# Minibinder substitutions against a transthyretin-like family protein from Necator americanus

Target sequence: MLPLLLLCLVPLAAGLGRTQAVGVRGILICNDKPASDVEVKLYDEDKLSPDELMAAGKTDSRGHFEIKGHAAEFTSIEPKLNIYHDCDDGIKPCQRKLSIHIPDDYISSGEEPKKIFDFGTFQLAGKYAGETRDCLHRV

Starting binder sequence: QELVEVEFGGVPFKFTREEAELFEKMKKENPDFFKNLEKNEEGPKSRKKFFKTILKQLLFPEEELQ

Here is the predicted structure of the unmutated complex.
Amino acid sequence: MLPLLLLCLVPLAAGLGRTQAVGVRGILICNDKPASDVEVKLYDEDKLSPDELMAAGKTDSRGHFEIKGHAAEFTSIEPKLNIYHDCDDGIKPCQRKLSIHIPDDYISSGEEPKKIFDFGTFQLAGKYAGETRDCLHRV
Amino acid sequence: QELVEVEFGGVPFKFTREEAELFEKMKKENPDFFKNLEKNEEGPKSRKKFFKTILKQLLFPEEELQ
Repeated sequence: MLPLLLLCLVPLAAGLGRTQAVGVRGILICNDKPASDVEVKLYDEDKLSPDELMAAGKTDSRGHFEIKGHAAEFTSIEPKLNIYHDCDDGIKPCQRKLSIHIPDDYISSGEEPKKIFDFGTFQLAGKYAGETRDCLHRV
Repeated sequence: QELVEVEFGGVPFKFTREEAELFEKMKKENPDFFKNLEKNEEGPKSRKKFFKTILKQLLFPEEELQ
């Protein structure tokens, strides 16, 4: 005789987590040049556990990127874009890592974003106070 | 400490002179990014929380985010 609790738990679990989607696009530049082959990662930030990777991509030869992802959480996701780059970094082995949160307006229910947040043209050569060094990601 | 009021997306912030200069420089270097952030149609309370996060990521050192 299967326990009735197993049947009741399946519907309840499906009702607690909701799939939420976000998308981001832009053009990355380094000074006067497109920042090509720059790795971008879209994360769902969590205060109590490690961030969840939702999507990864790289900029093209013109510095363009477009990246979309989704995650399931009971509460609203906290999407952020991580940009890993070497702009104005000389021969340093670890990359500059810039993290930028995405406006909540751009979070959609389901697996597909209804609108994409556009960074516009974003300058990587700037000195951003919140940036860090990432020695592990490149591998 | 003298504070300057700076409006971002219809939300007032109080900055030190150094913070206001960094904010102006950031806007000048990335005008499309800041213009597109201001298109956020969230209410003032939610906008203020989000803009504080962005300002910390771009203007303030990470240790000040405690």

All structures and effects described here are computed predictions for the binding interface, not measurements.

## The binder's helices and connecting loops

In silico, p.Asn40Ile + p.Thr53Arg should raise affinity for the target relative to the starting binder. Binder loop residue Asn40 only grazes target Pro103 and Asp105, whereas Ile40 packs against the proline's nonpolar ring. In binder helix 3, Arg53 keeps the threonine's contact with target His101 and adds a salt bridge to target Glu78. Either gain could contribute, and this mutant becomes the running best.

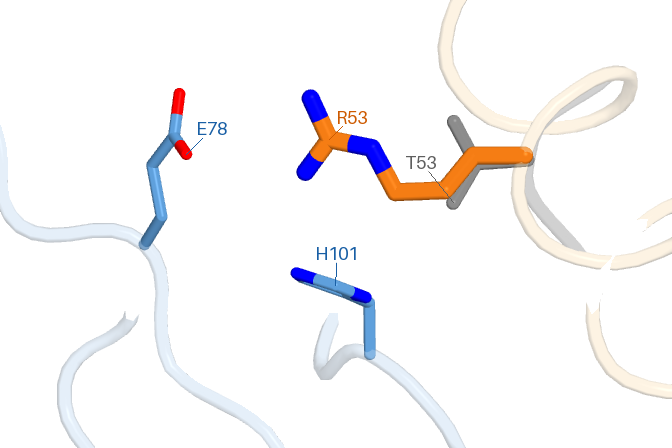
p.Thr53Arg beside target Glu78 and His101, with the old side chain gray, the new one orange and target residues blue. The close-ups each come from a single predicted structure, whose polar contacts are dashed; some don't hold up in repeat predictions, and the text doesn't count them.

The mutant p.Asn30Ser + p.Ile54Asn + p.Glu64Met is predicted to weaken binding greatly. In the loop after binder helix 1, the shorter Ser30 retains contacts with target Phe122 and Gln123 but loses the hydrogen bond to target Tyr128. Asn54 gains a bond to the target His101 backbone, though it puts a polar group in a formerly nonpolar position. Binder residue 64 makes no lasting contact in either form.

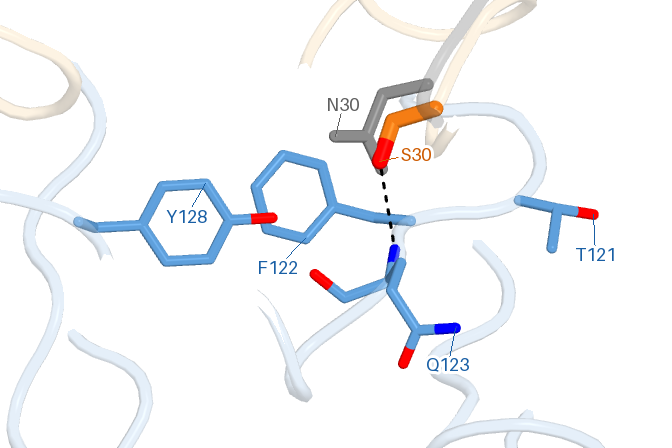
p.Asn30Ser with target Thr121, Phe122, Gln123 and Tyr128.

Per the model, p.Leu22Phe + p.Glu64Ala probably impairs recognition of the target. Leu22 in binder helix 1 rests against target Lys127, which the bulkier Phe22 hardly reaches, and Ala64 stays clear of the target. The salt bridge from binder Arg53 also disappears, so the cost may be partly indirect.

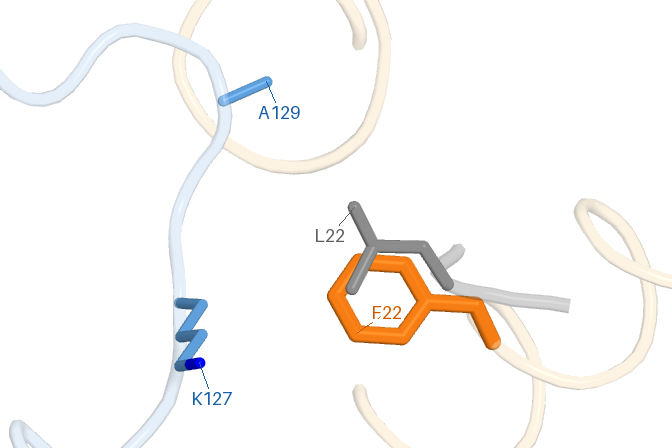
p.Leu22Phe near target Lys127 and Ala129.

For p.Glu42Gln + p.Lys56Pro, the predicted result is much poorer binding. Binder loop residue Gln42 removes a negative charge near target Asp104 and Asp105, which would ordinarily help. However, Pro56 lacks the backbone NH that a helix needs, and it may distort binder helix 3. Consistent with this, neighboring Gln57 stops packing against target Ser99 and Ile100.

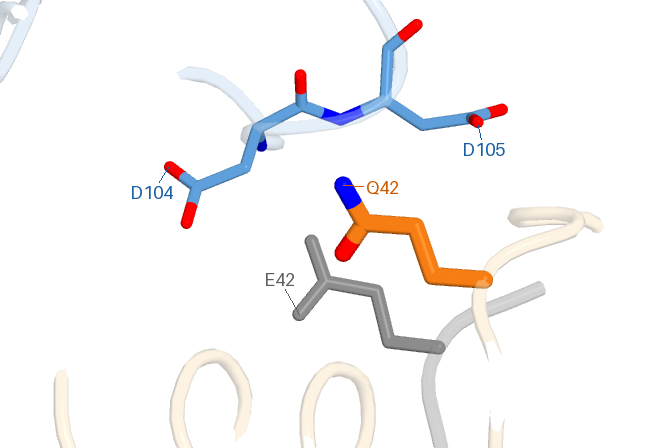
p.Glu42Gln beside target Asp104 and Asp105.

With p.Lys56Ser + p.Leu58Arg, the complex is expected to form far less readily. Binder Ser56 gives up only a marginal contact with target Gly130. Arg58 preserves the leucine's contacts, including packing against target Ile100 and Tyr128, but brings a charge to this largely nonpolar patch. The cost of shielding that charge from water is a plausible explanation.

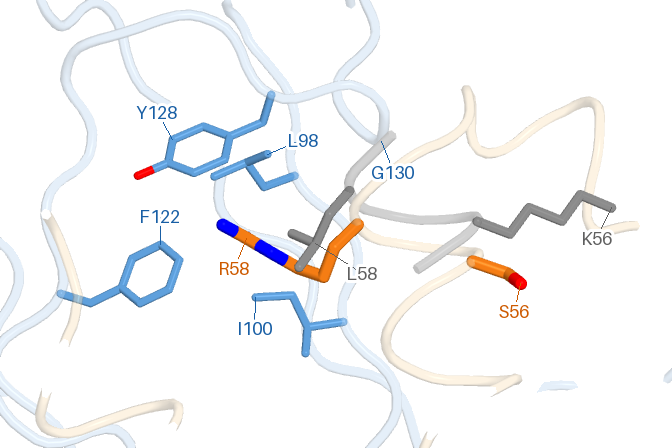
p.Leu58Arg and p.Lys56Ser with target Leu98, Ile100, Phe122, Tyr128 and Gly130.

The binder with p.Glu41Lys + p.Leu59Glu should bind the target less avidly than the running best. Binder loop residue 41 bonds to target Asp105 through its backbone, so the bond survives the charge reversal. Binder residue 59 only skims target Ala129 before and after, but adjacent Leu58 loses a backbone bond to target Gly130, perhaps because the end of helix 3 shifts.

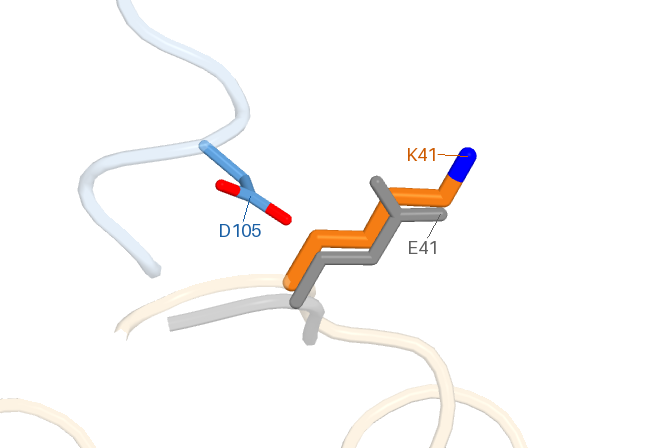
p.Glu41Lys beside target Asp105.

In silico, p.Leu22Tyr + p.Arg53Thr + p.Glu64Asp should lower affinity for the target. Binder Tyr22 trades packing against target Lys127 for a hydrogen bond to its backbone, and Asp64 makes no stable contact. Restoring binder Thr53 keeps the contact with target His101 but removes the salt bridge to target Glu78. That loss may matter, although the reversion is not tested alone.

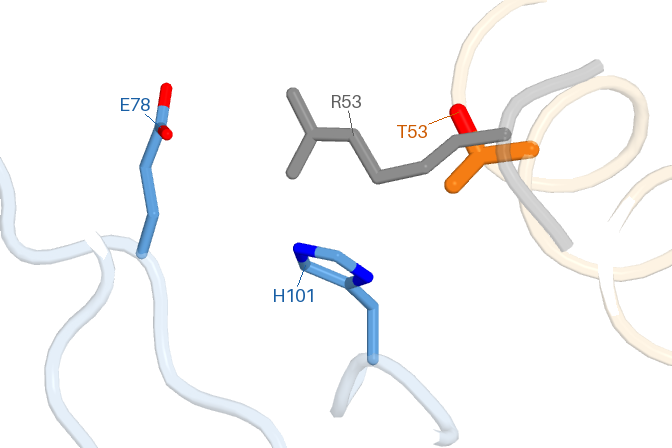
p.Arg53Thr with target Glu78 and His101.

## Around the target's aromatic residues and His101

The mutant p.Phe33Val + p.Asn36Val + p.Glu62Ser weakens modelled binding severely. In the running best, Phe33 of binder helix 2 lies against a hydrophobic cluster of target Ile100, Phe117, Phe119 and Phe122. Binder Asn36 bonds to the target Asp118 backbone, and binder Glu62 to target Ser99. The mutant cannot be placed reliably, so its contacts are unknown. Valine is probably too small to cover the cluster, but the other two polar contacts are also at stake.

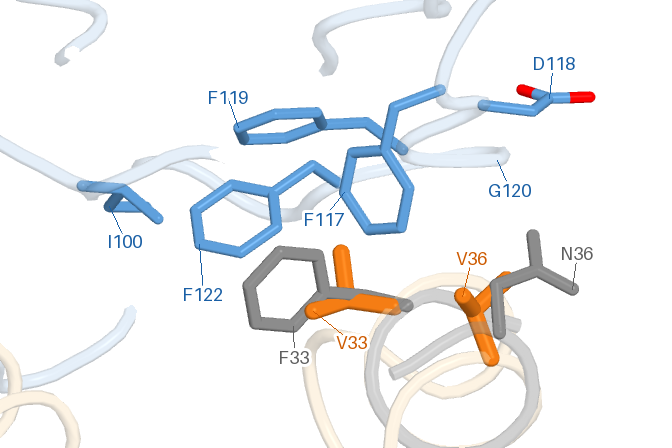
p.Phe33Val and p.Asn36Val, laid onto the earlier design's pose, with target Ile100, Phe117, Asp118, Phe119, Gly120 and Phe122.

Per the model, p.Met26Glu + p.Phe50Tyr + p.Pro61Lys probably enhances recognition of the target. Tyr50 in binder helix 3 keeps the ring's packing against target His101, Ile102 and Pro103 and adds a hydrogen bond to the His101 backbone, making it the likeliest contributor. Binder Glu26 loses most of the methionine's contact with target Tyr128, and Lys61, like the proline, merely brushes target Ala129. All three substitutions enter the running best.

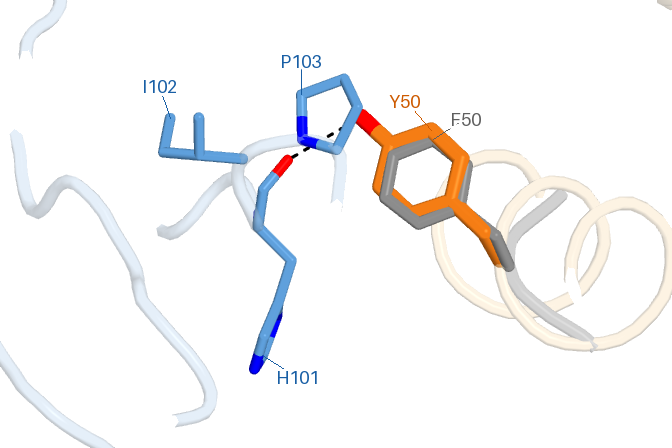
p.Phe50Tyr against target His101, Ile102 and Pro103.

For p.Leu22Lys + p.Glu41Lys, predicted binding is essentially unaffected, and the running best stands. Binder residue 22 now has no lasting contact as either leucine or lysine. Binder Lys41 bonds to target Asp105 through its backbone but forms no salt bridge. This suggests that p.Leu59Glu is the costlier half of the earlier pair containing Lys41, although the backgrounds differ.

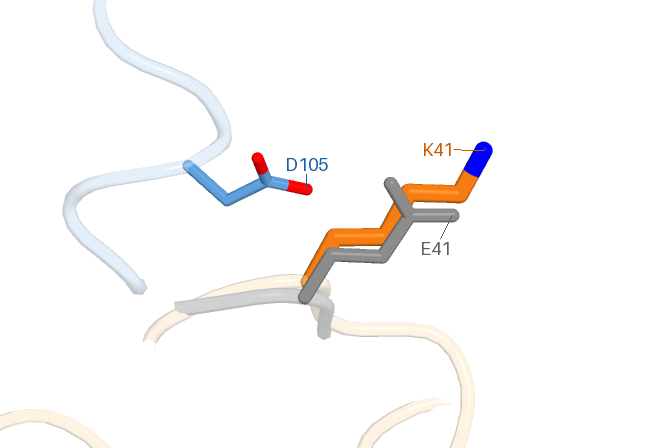
p.Glu41Lys next to target Asp105.

With p.Glu19Gln + p.Glu29Ile + p.Gly43Ser, the complex is expected to form more readily. In binder helix 1, Ile29 packs against target Gln123, which the glutamate scarcely meets; a branched nonpolar side chain may suit the glutamine's aliphatic stem. Binder Asp32 also gains a bond to the target Thr121 backbone, while residues 19 and 43 stay out of contact. This mutant is the new running best.

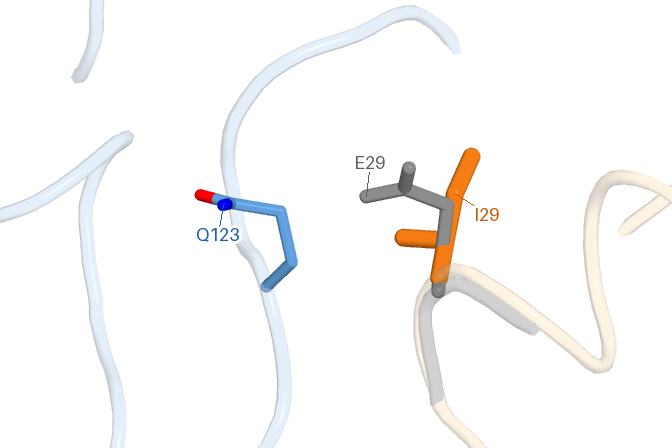
p.Glu29Ile beside target Gln123.

The binder with p.Glu41Gln + p.Arg53Gln + p.Lys61Val should bind the target about as avidly as the running best, which is retained. Binder Gln41 keeps the backbone bond to target Asp105, and Val61 sheds only a slight contact with target Ala129. Binder Arg53 no longer bridges to target Glu78 in this background, so Gln53 apparently does the same job by packing against target His101.

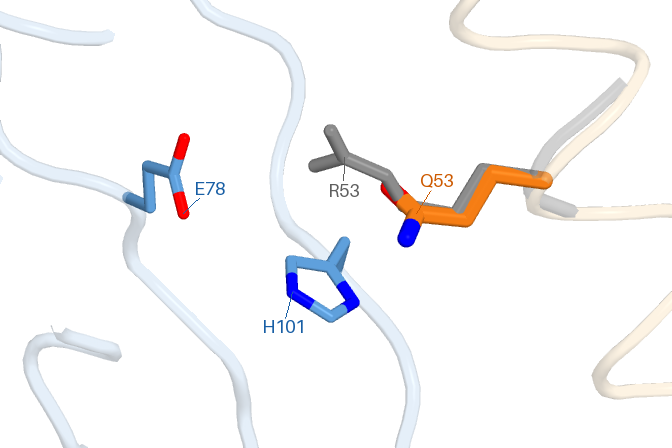
p.Arg53Gln with target Glu78 and His101.

## Binder helix 3 and neighboring positions

In silico, p.Ile29Leu + p.Gln57Phe should lower affinity for the target sharply. Binder Leu29 still packs against target Gln123. The larger change is at binder Gln57, whose amide bonds to the backbone of target Ser99 and His101 and to the His101 side chain. Phe57 packs against target Leu98, Ser99, Ile100 and Gly130 but cannot make those bonds. Extra nonpolar contact seems a poor exchange for satisfying the polar groups of this strand.

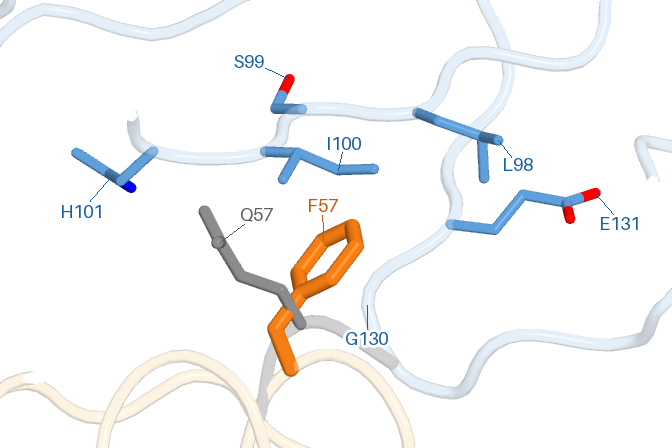
p.Gln57Phe with target Leu98, Ser99, Ile100, His101, Gly130 and Glu131.

The mutant p.Ile54Leu + p.Leu58His is predicted to weaken binding. Binder residue 54 remains at the fringe of target Ile100. The more polar His58 keeps packing against Ile100 but loses target Tyr128, and binder Gln57 loses its bond to the target Ser99 backbone. Histidine may fit this patch less well than leucine and unsettle its neighbor.

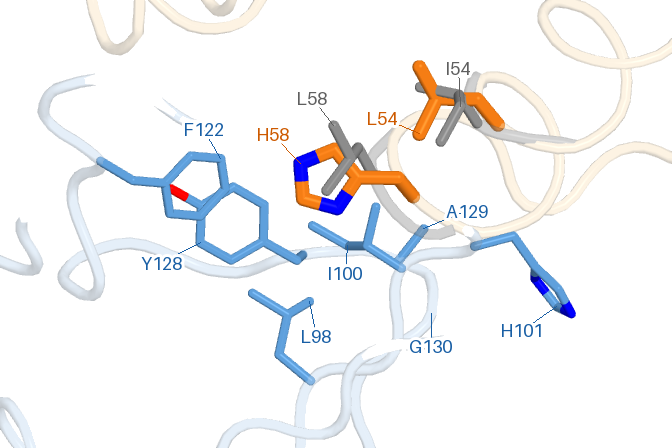
p.Leu58His and p.Ile54Leu with target Leu98, Ile100, His101, Phe122, Tyr128, Ala129 and Gly130.

Per the model, p.Pro31Ser + p.Phe51Tyr probably enhances recognition of the target. Neither position, in binder helices 2 and 3 respectively, holds a contact before or after. Elsewhere, binder Asn36 gains packing against target Phe117, Asp32 loses its bond to target Thr121, and Glu42 is no longer close to the like charge of target Asp105. The contacts do not clearly explain the gain. Both substitutions are carried forward.

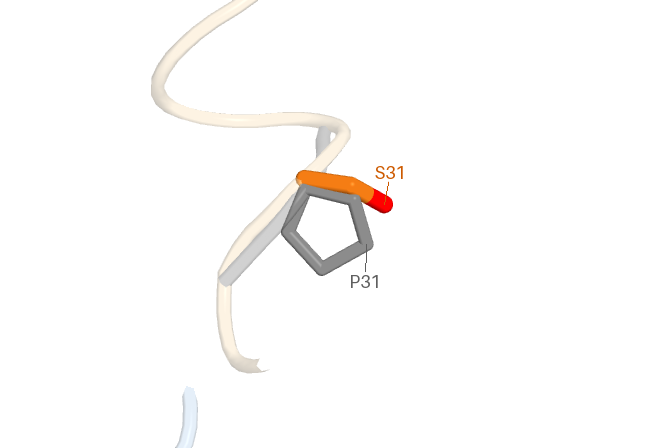
p.Pro31Ser, with no target residue close enough to be drawn.

For p.Glu26Asp + p.Tyr50Asp, the predicted result is poorer binding. Binder Glu26 now hydrogen-bonds to target Tyr128, which the shorter Asp26 fails to reach. Binder Asp50 bonds to target His101 and the Asp104 backbone, but gives up aromatic packing against His101 and Ile102 and sits near the negative charge of Asp104. Lost packing and repulsion may both contribute.

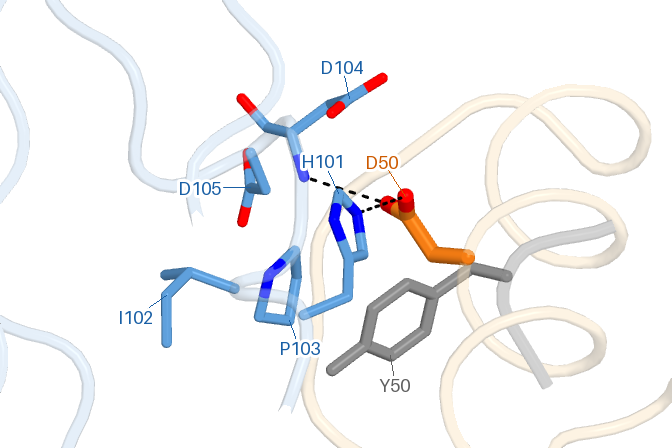
p.Tyr50Asp with target His101, Ile102, Pro103, Asp104 and Asp105.

With p.Asn30Ile + p.Leu58Val, the complex is expected to form far less readily. Binder Ile30 packs against target Phe122, Gln123 and Tyr128 but cannot make the asparagine's hydrogen bonds to the latter two. The shorter binder Val58 no longer reaches target Ile100. Binder Glu26 and Lys61 also lose bonds to target Tyr128 and Ala129, suggesting that this whole edge loosens.

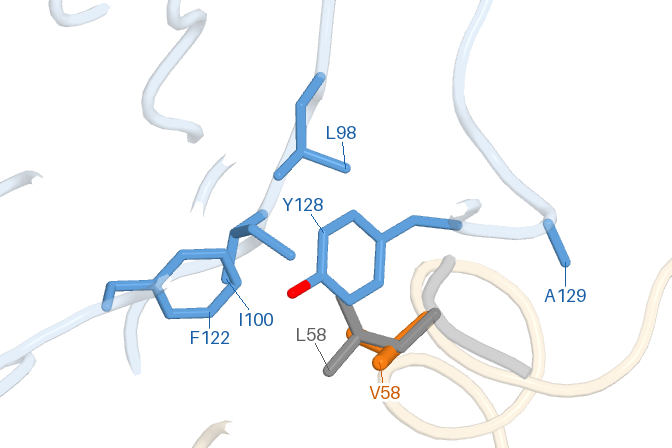
p.Leu58Val with target Leu98, Ile100, Phe122, Tyr128 and Ala129.

## The resulting interface

The best design overall carries p.Glu19Gln + p.Met26Glu + p.Glu29Ile + p.Pro31Ser + p.Asn40Ile + p.Gly43Ser + p.Phe50Tyr + p.Phe51Tyr + p.Thr53Arg + p.Pro61Lys. It is predicted to bind far better than the starting binder, and its interface is modelled with confidence.

Final binder sequence: QELVEVEFGGVPFKFTREQAELFEKEKKINSDFFKNLEKIEESPKSRKKYYKRILKQLLFKEEELQ

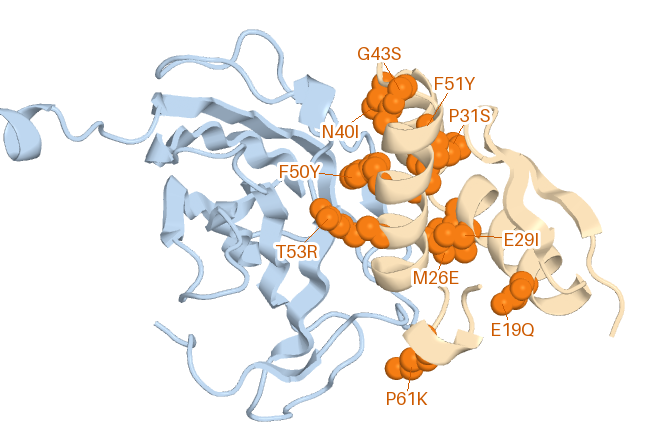
The final complex, with the target pale blue, the binder pale orange and side chains that differ from the start as orange spheres.

Because every mutant combines substitutions, preferences at single positions remain inferences. The predictions favor a hydrophobic center, with binder Phe33 on target Ile100, Phe117, Phe119 and Phe122, and binder Leu58 spanning target Ile100 and Tyr128. Around it, they favor well-placed hydrogen-bonding groups: binder Asn30 for target Gln123 and Tyr128, binder Gln57 for the target Ser99–His101 strand, and binder Tyr50, which both packs against and bonds to target His101. At the rim, binder Ile29 and Ile40 add nonpolar contact with target Gln123 and Pro103. Binder position 53 appears to accept arginine or glutamine, and position 41 tolerates varied charge.

The predictions disfavor shrinking binder Phe33, replacing the amides at 30 and 57, and putting a charged, polar or shorter side chain at 58. They also argue against proline within binder helix 3 and against exchanging the ring at 50 for an acid beside target Asp104.